User: What is the starting design, and how does it sit on its target?

The target is methyltransferase-like protein 27 from Limulus polyphemus, possibly a single domain of it: MPQTQFKELPQVQINEVAKDPLNEVIKNASIQERPCEETMDYYKNWASDYDKDTSDAQYKGPQITAEALEKLRLPKTARILDVAAGTGLVGEELRKKGFTNVDGLDGSQALLEIAQKKNVYRRYITALIGDDRKAPLDDNEYDAVVLSGAFSPGHLYTDCLPELIRIVKPGGYICWSMRDFSCYSERFREDKFNEGVEELCRVGLWKKVHEPYTFQNFLVGKEGKVYSMLVTK

The binder is a 113-residue nanobody: QVQLVESGGGLVQPGRSLRLSCAASGYTFRINARAWYRQAPGKQRELVASISSRGRTKYADSVKGRFTISRDNGKNTVYLQMNSLKPEDTAVYYCNVLRLNYWGQGTQVTVSS

The predicted pose of the binder on its target:
């Protein structure tokens, strides 16, 4: 179902974009708690309008995530995986920054078909990532993984983090941007995402490159945070 | 230091039950899938059962309906209840934290009349 119905419309006093029903579609995609199959169906139905809707909402996650990766000073030939690649928005940003060896992975074939038209990835991998779903990727295959907007209700949760660590080389990086949905989603709050990140730090599997920092307009009027982790396994 | 310690193995007659435990220390593993594997003499190690962080289970066809995997995150322990044991279940059983390649040292299960 592509339509969004919310009783509590956004109360933010911002420009006319904030009143646009398209913001409610993006909010529904980000906040609605639904089974994985329904989330994939949601994106299948949304795929053709995704880029326009996210542009109209001033979604900055892809740009900020690519900037965070660039700050890590990896060679431009480093092998990078964009997880939850969608229509390839992060891939486009990485291409602008000169990265030439990027693969895209997403559970939605429909979104990846749109990404293929942009020709920004070397490989397009339709797969799910989770605690009981091993991606068709080898241990230590990548120098870095990036994710934009993937950690949200109905999408990815902390249980994918061990899989991300598996596929990244020791000394490689995992970098992402996200919103904190704990105020809006009990399931996201119960996931204890930040605690999960810290638990993996305590056992020495990765460490923070920097403290997570905020940026404006993950969506219009909403803050996001950027994480960069060095894999130390 | 992360450690996984299996217990509960032994010698039992066919048709009887055993309960294996795998206690973890040094990390809680609440966000990881946990698994039991087994290796019979002269054979390759095979997956027996797994349980996701959210309790979703999978079983090898040879044990489905007889074995039950469960977890207690408060005790940082995963269990394998093995009912209706057969001689073919004889093996060393290992617990594992999926994706992160942590393994226990194994516990022997022998099913013999």

Advisor: Every structure and binding outcome here is a prediction from modeled complexes, with nothing measured. Residues are numbered sequentially along each chain, without an antibody scheme.

In CDR1, the nanobody's Y27, R30 and I31 meet a mostly helical surface that includes the target's P162, E199, L200 and V203. In CDR2, S52, S53 and R56 engage the target loop carrying D131 and D132, while R54 lies by the target's D159 and R187. In CDR3, R99 pairs with the target's E163, and L100 rests against its L205.

User: What does the first step, I31K in the nanobody's CDR1, do?

Advisor: Computed binding goes down, so the starting design stays. I31 nestles against the target's T158, P162 and L200, whereas with lysine the complex has no reliable placement. This largely nonpolar patch probably suits a hydrocarbon side chain better than a charge.

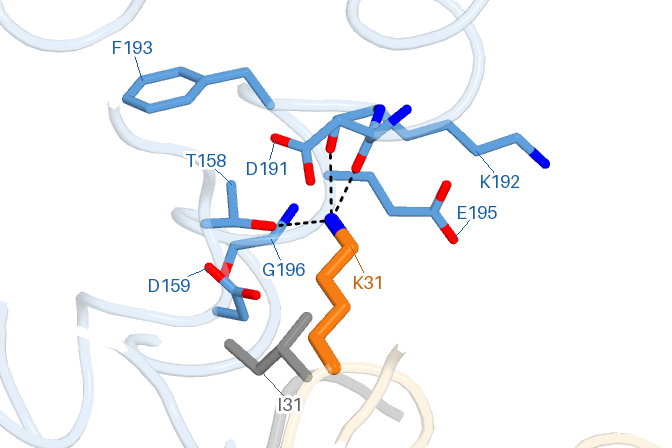
I31K, with the old side chain in gray, the new one in orange and target residues, including T158, D159 and E195, in blue. Dashes in these pictures mark polar contacts in a single prediction; some don't hold up in repeat predictions, and the text doesn't count them.

User: How about S52T in CDR2 together with L98M in CDR3?

Advisor: The pair is superior by the score and becomes the best design so far. S52 touches the target's D132, while T52, with its extra methyl group, also reaches D131. L98 only grazes D131, and M98 has no lasting contact. Elsewhere, the binder's Y102 gains packing against the target's L205. A snugger loop fit may help, but neither swap can be credited alone.

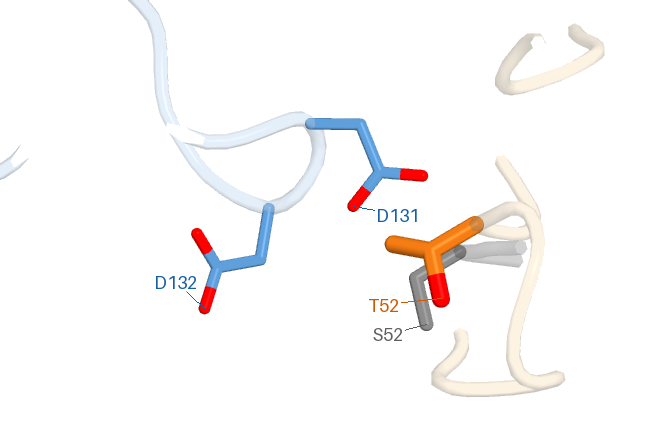
S52T with the target's D131 and D132.

User: And R30K in CDR1, with T52S restoring the serine?

Advisor: This version is inferior by the score and is set aside. R30 hydrogen-bonds to the target backbone at D191 and K192 and forms a salt bridge with E199. K30 trades these for a bridge to E195 and sits near the like-charged K192, while S52 loses D131. Lysine may be unable to reproduce arginine's spread of hydrogen bonds, though either swap could be responsible.

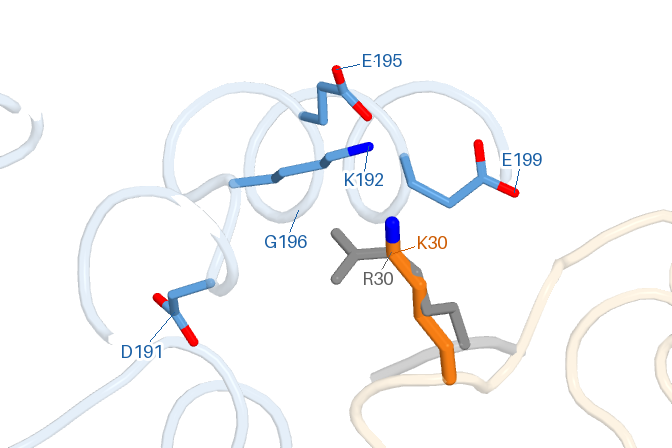
R30K with the target's D191, K192, E195 and E199.

User: What happens with S53R in CDR2?

Advisor: Computed binding drops sharply, and the swap is discarded. S53 hydrogen-bonds to the target's D131 through both its backbone and its side chain. With arginine, no dependable binding arrangement emerges. A positive charge might seem attractive beside an aspartate, but this spot probably has room only for something small.

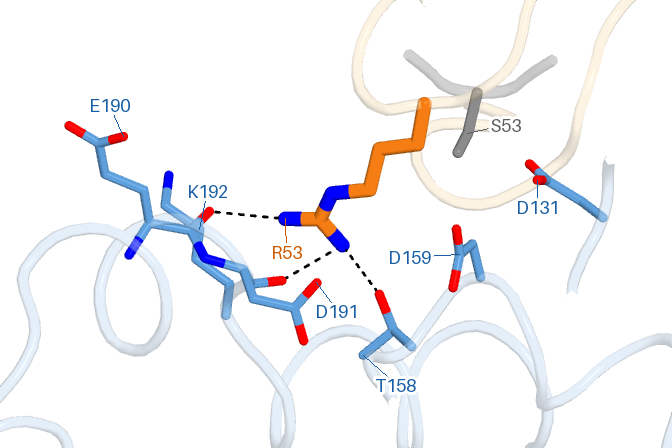
S53R with target residues including D131, T158 and D159.

User: What about R54V in CDR2 plus Y102E in CDR3?

Advisor: Together they are far inferior by the score, so neither is kept. Beforehand, R54 lies against the target's R187 despite their shared charge, and Y102 covers the target's V203 and L205. Afterward, the nanobody's position is uncertain. Glutamate is a plausible mismatch for those nonpolar residues, but its effect cannot be separated from the valine's.

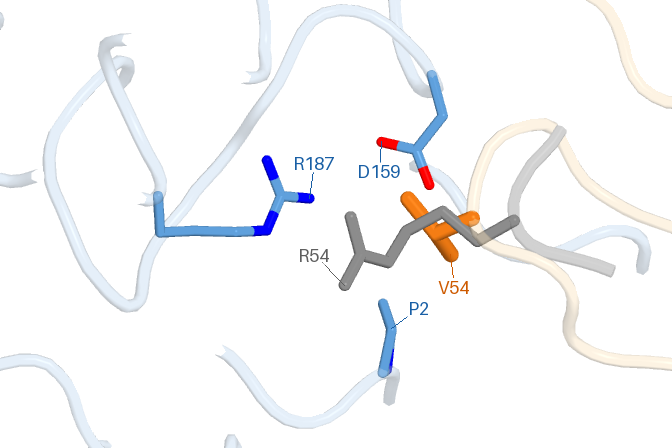
R54V with the target's P2, D159 and R187.

User: How does Y27R in CDR1 fare?

Advisor: It lowers computed binding, and tyrosine stays. Y27 leans on the target's E199 and V203, while R27 keeps only V203 and makes no salt bridge with E199. CDR2 also rearranges: S53 and R56 lose their bonds to the target's D131 and D132, although T52 and S53 find new ones. The cost may lie partly in that distant shift.

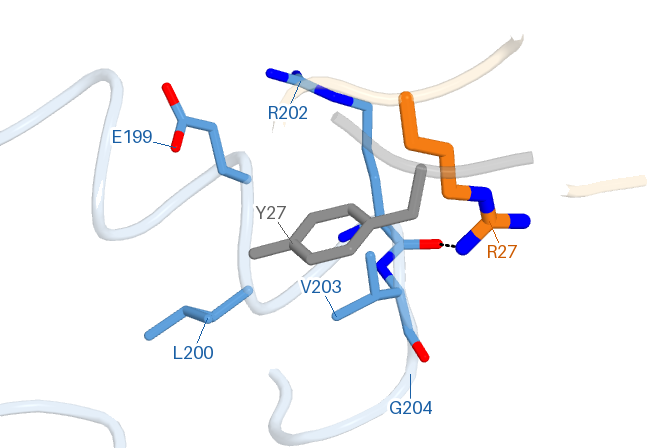
Y27R with the target's E199, R202 and V203.

User: Suppose the charge at binder position 54 is reversed, with R54E?

Advisor: Computed binding goes down, so R54 remains. E54 turns the like-charge encounter with the target's R187 into a salt bridge, which looks favorable locally. However, the binder's R99 loses a hydrogen bond to the target's R133 backbone, and Y102 slips off L205. One attractive pair apparently does not make up for disturbance elsewhere.

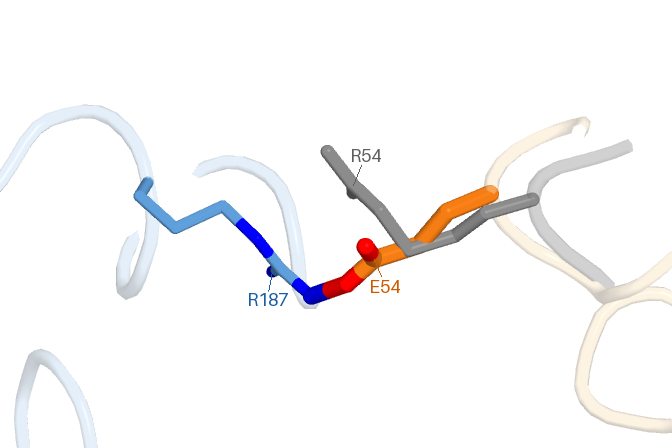
R54E with the target's R187.

User: What does R99T do in CDR3?

Advisor: It is inferior by the score and is not carried forward. R99 stretches along the target's K134, P162, E163 and R166, forming a salt bridge with E163 and a hydrogen bond to the R133 backbone. T99 touches only P162, and CDR2's polar contacts reshuffle. Arginine's reach and charge seem worth the nearness of the positive R166.

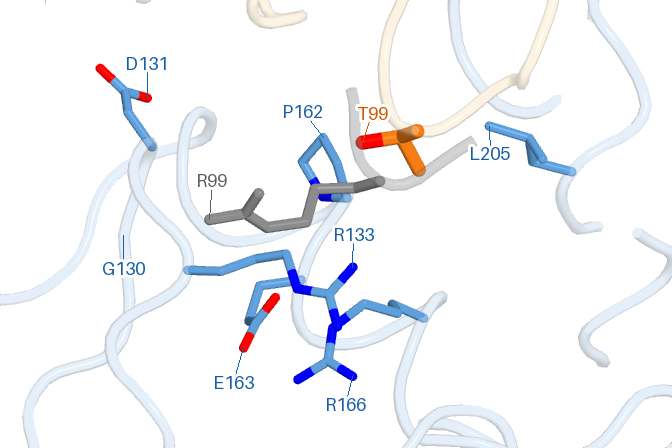
R99T with target residues including R133, P162, E163 and R166.

User: And Y27N combined with Y102F?

Advisor: Computed binding is about level, leaving the best design so far unchanged. N27 preserves the contacts with the target's E199 and V203 and adds a hydrogen bond to the E199 backbone. F102 keeps L205 but loses V203. Gains and losses may cancel, and a ring at 27 appears dispensable in this combination.

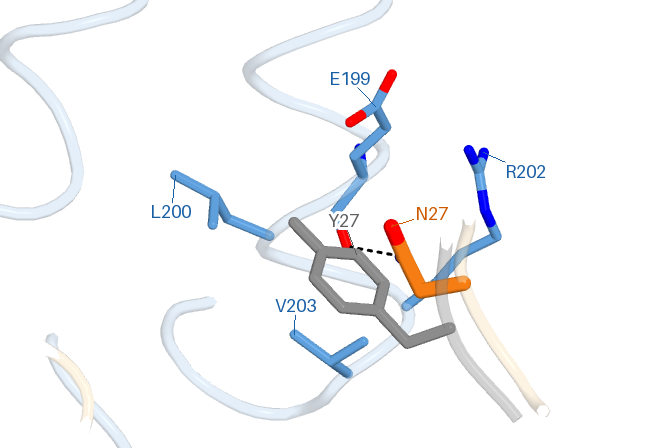
Y27N with the target's E199, L200, R202 and V203.

User: What about Y102F alone?

Advisor: It is roughly equal by the score, and Y102 is retained. Phenylalanine rests on the target's V203 and L205 just as tyrosine does, suggesting that the hydroxyl adds little.

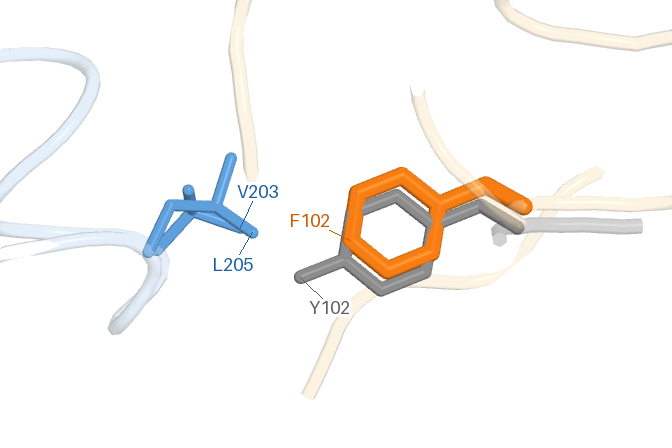
Y102F with the target's V203 and L205.

User: What comes of N32A in CDR1?

Advisor: Computed binding goes up by a large margin, making this the best design so far, with S52T and L98M still in place. Both asparagine and alanine merely brush the target's P162, so direct contacts do not explain the gain. The neighboring I31, however, now reaches the target's L161. A smaller, nonpolar residue may let CDR1 settle more closely.

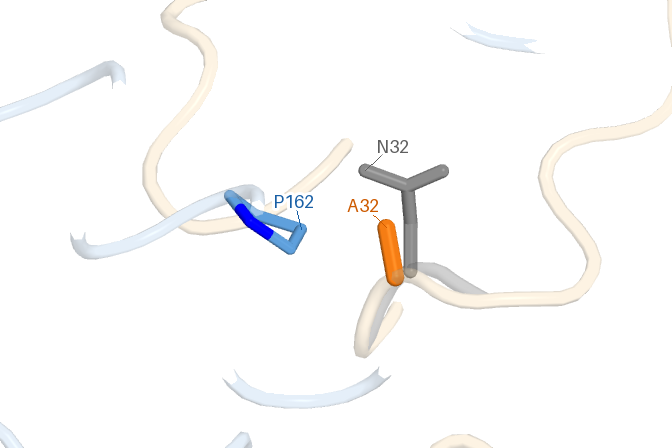
N32A with the target's P162.

User: From there, how do R99E and Y102V do together?

Advisor: They are much inferior by the score, and both are dropped. E99 retains only the target's P162, losing the salt bridge and putting a negative charge where arginine paired with E163. V102 no longer holds L205. In CDR1, R30 loses its bridge to the target's E199, and I31 leaves L161. Both swaps remove contacts, so the loss cannot be assigned to either one.

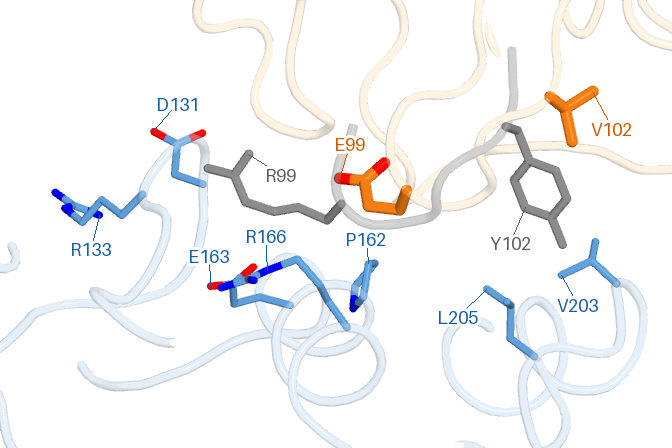
R99E and Y102V with target residues including P162, E163, R166 and L205.

User: What if the only swap is Y102A?

Advisor: Computed binding falls steeply, so tyrosine stays. Alanine cannot keep the contact with the target's L205, and the binder's I31 again loses L161. Since phenylalanine is tolerated here, the ring's broad nonpolar surface is probably what matters.

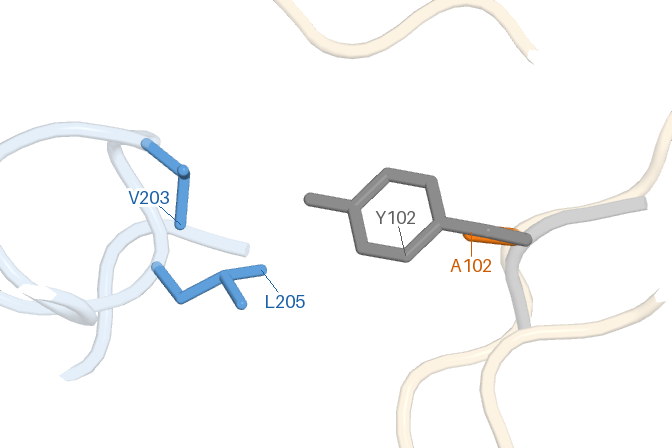
Y102A with the target's V203 and L205.

User: How does R30L turn out?

Advisor: By the score it is far inferior, and R30 is kept. Leucine makes no persistent contact, giving up the hydrogen bonds to the target's D191 and K192 backbone and the salt bridge with E199. This single swap suggests that the site needs arginine's long, polar reach, which also fits the earlier result involving lysine.

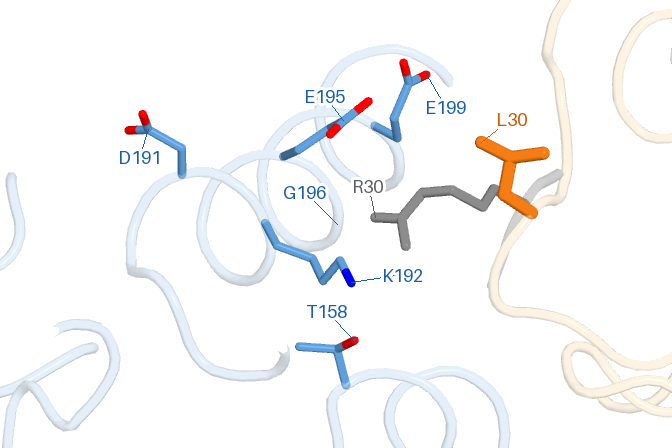
R30L with target residues including D191, K192 and E199.

User: What about Y27R paired with F29L, both in CDR1?

Advisor: Computed binding holds about steady, and the pair is not adopted. Y27 now lies against the target's R202 and V203, while R27 touches only the like-charged R202. F29 rests on V203, which L29 just skims. New backbone hydrogen bonds from the binder's R30 and I31 to the target's E199 may compensate. Y27R alone is unfavorable earlier, but both F29L and N32A distinguish this design, so the reason for the difference is unclear.

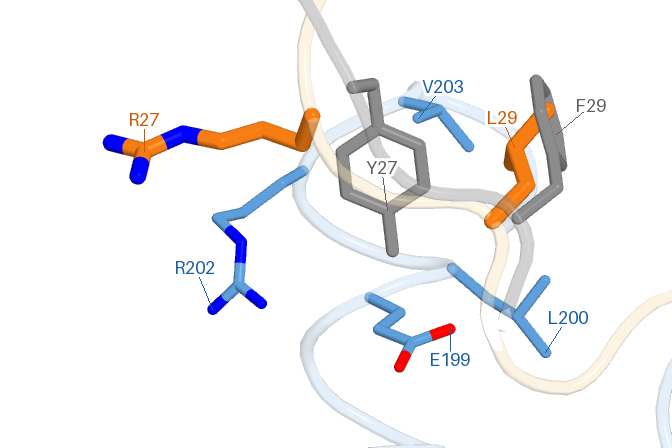
Y27R and F29L with the target's E199, R202 and V203.

User: And L100F in CDR3?

Advisor: Computed binding goes down substantially, so leucine remains. L100 fits against the target's P162, I165 and L205. F100 keeps these and adds L200, but the binder's Y102 loses L205 and R99 loses its packing against R166. The larger ring probably crowds its neighbors out of position.

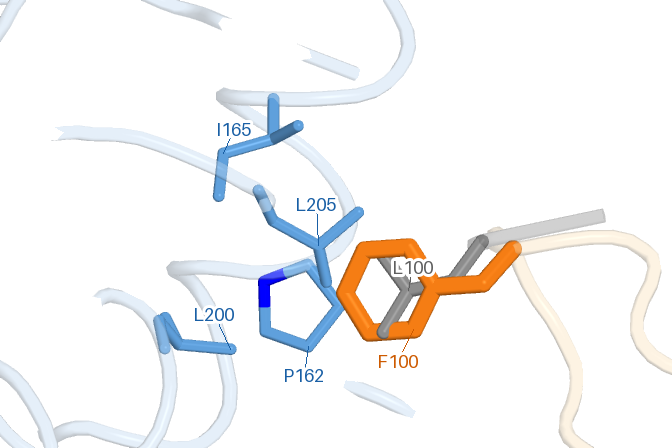
L100F with the target's P162, I165, L200 and L205.

User: Which design is best overall?

Advisor: The one carrying N32A, S52T and L98M. It is far superior to the start by the score, and its interface is modeled with confidence, though whether it really binds is unknown.

Its sequence is: QVQLVESGGGLVQPGRSLRLSCAASGYTFRIAARAWYRQAPGKQRELVASITSRGRTKYADSVKGRFTISRDNGKNTVYLQMNSLKPEDTAVYYCNVMRLNYWGQGTQVTVSS

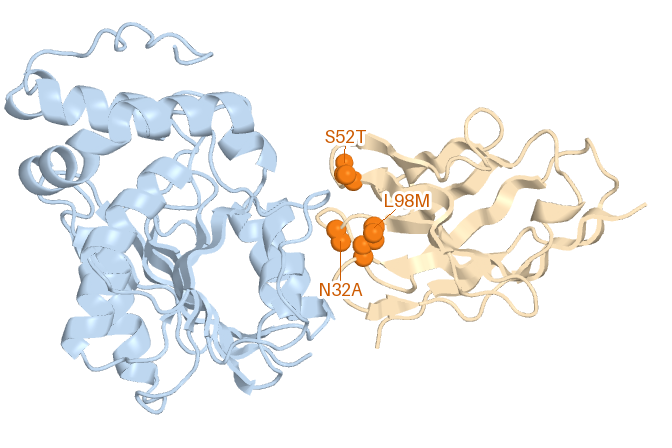
The whole final complex, with the target in pale blue, the binder in pale orange and the side chains that differ from the start as orange spheres.

User: So what does this target want from a binder?

Advisor: The predictions favor well-fitted nonpolar side chains on the target's helical patch and the adjoining L205. That means isoleucine at binder position 31 against L161 and L200, leucine at 100 against P162, I165 and L205, and tyrosine or phenylalanine at 102. A small alanine at 32 appears to help CDR1 sit well.

Around that patch, they favor arginine at 30, reaching the target's D191 and K192 backbone and E199, and arginine at 99, pairing with E163. The target's D131 and D132 loop suits a small serine at 53 and possibly threonine at 52, whose benefit is seen only alongside M98. Position 27 is more forgiving, depending on its surroundings.

The predictions argue against lysine at 31, a bulky residue at 53 or 100, and shorter replacements at 30, 99 or 102. They also disfavor glutamate at 54 despite its salt bridge, so a new contact is best judged together with what the rest of the interface loses.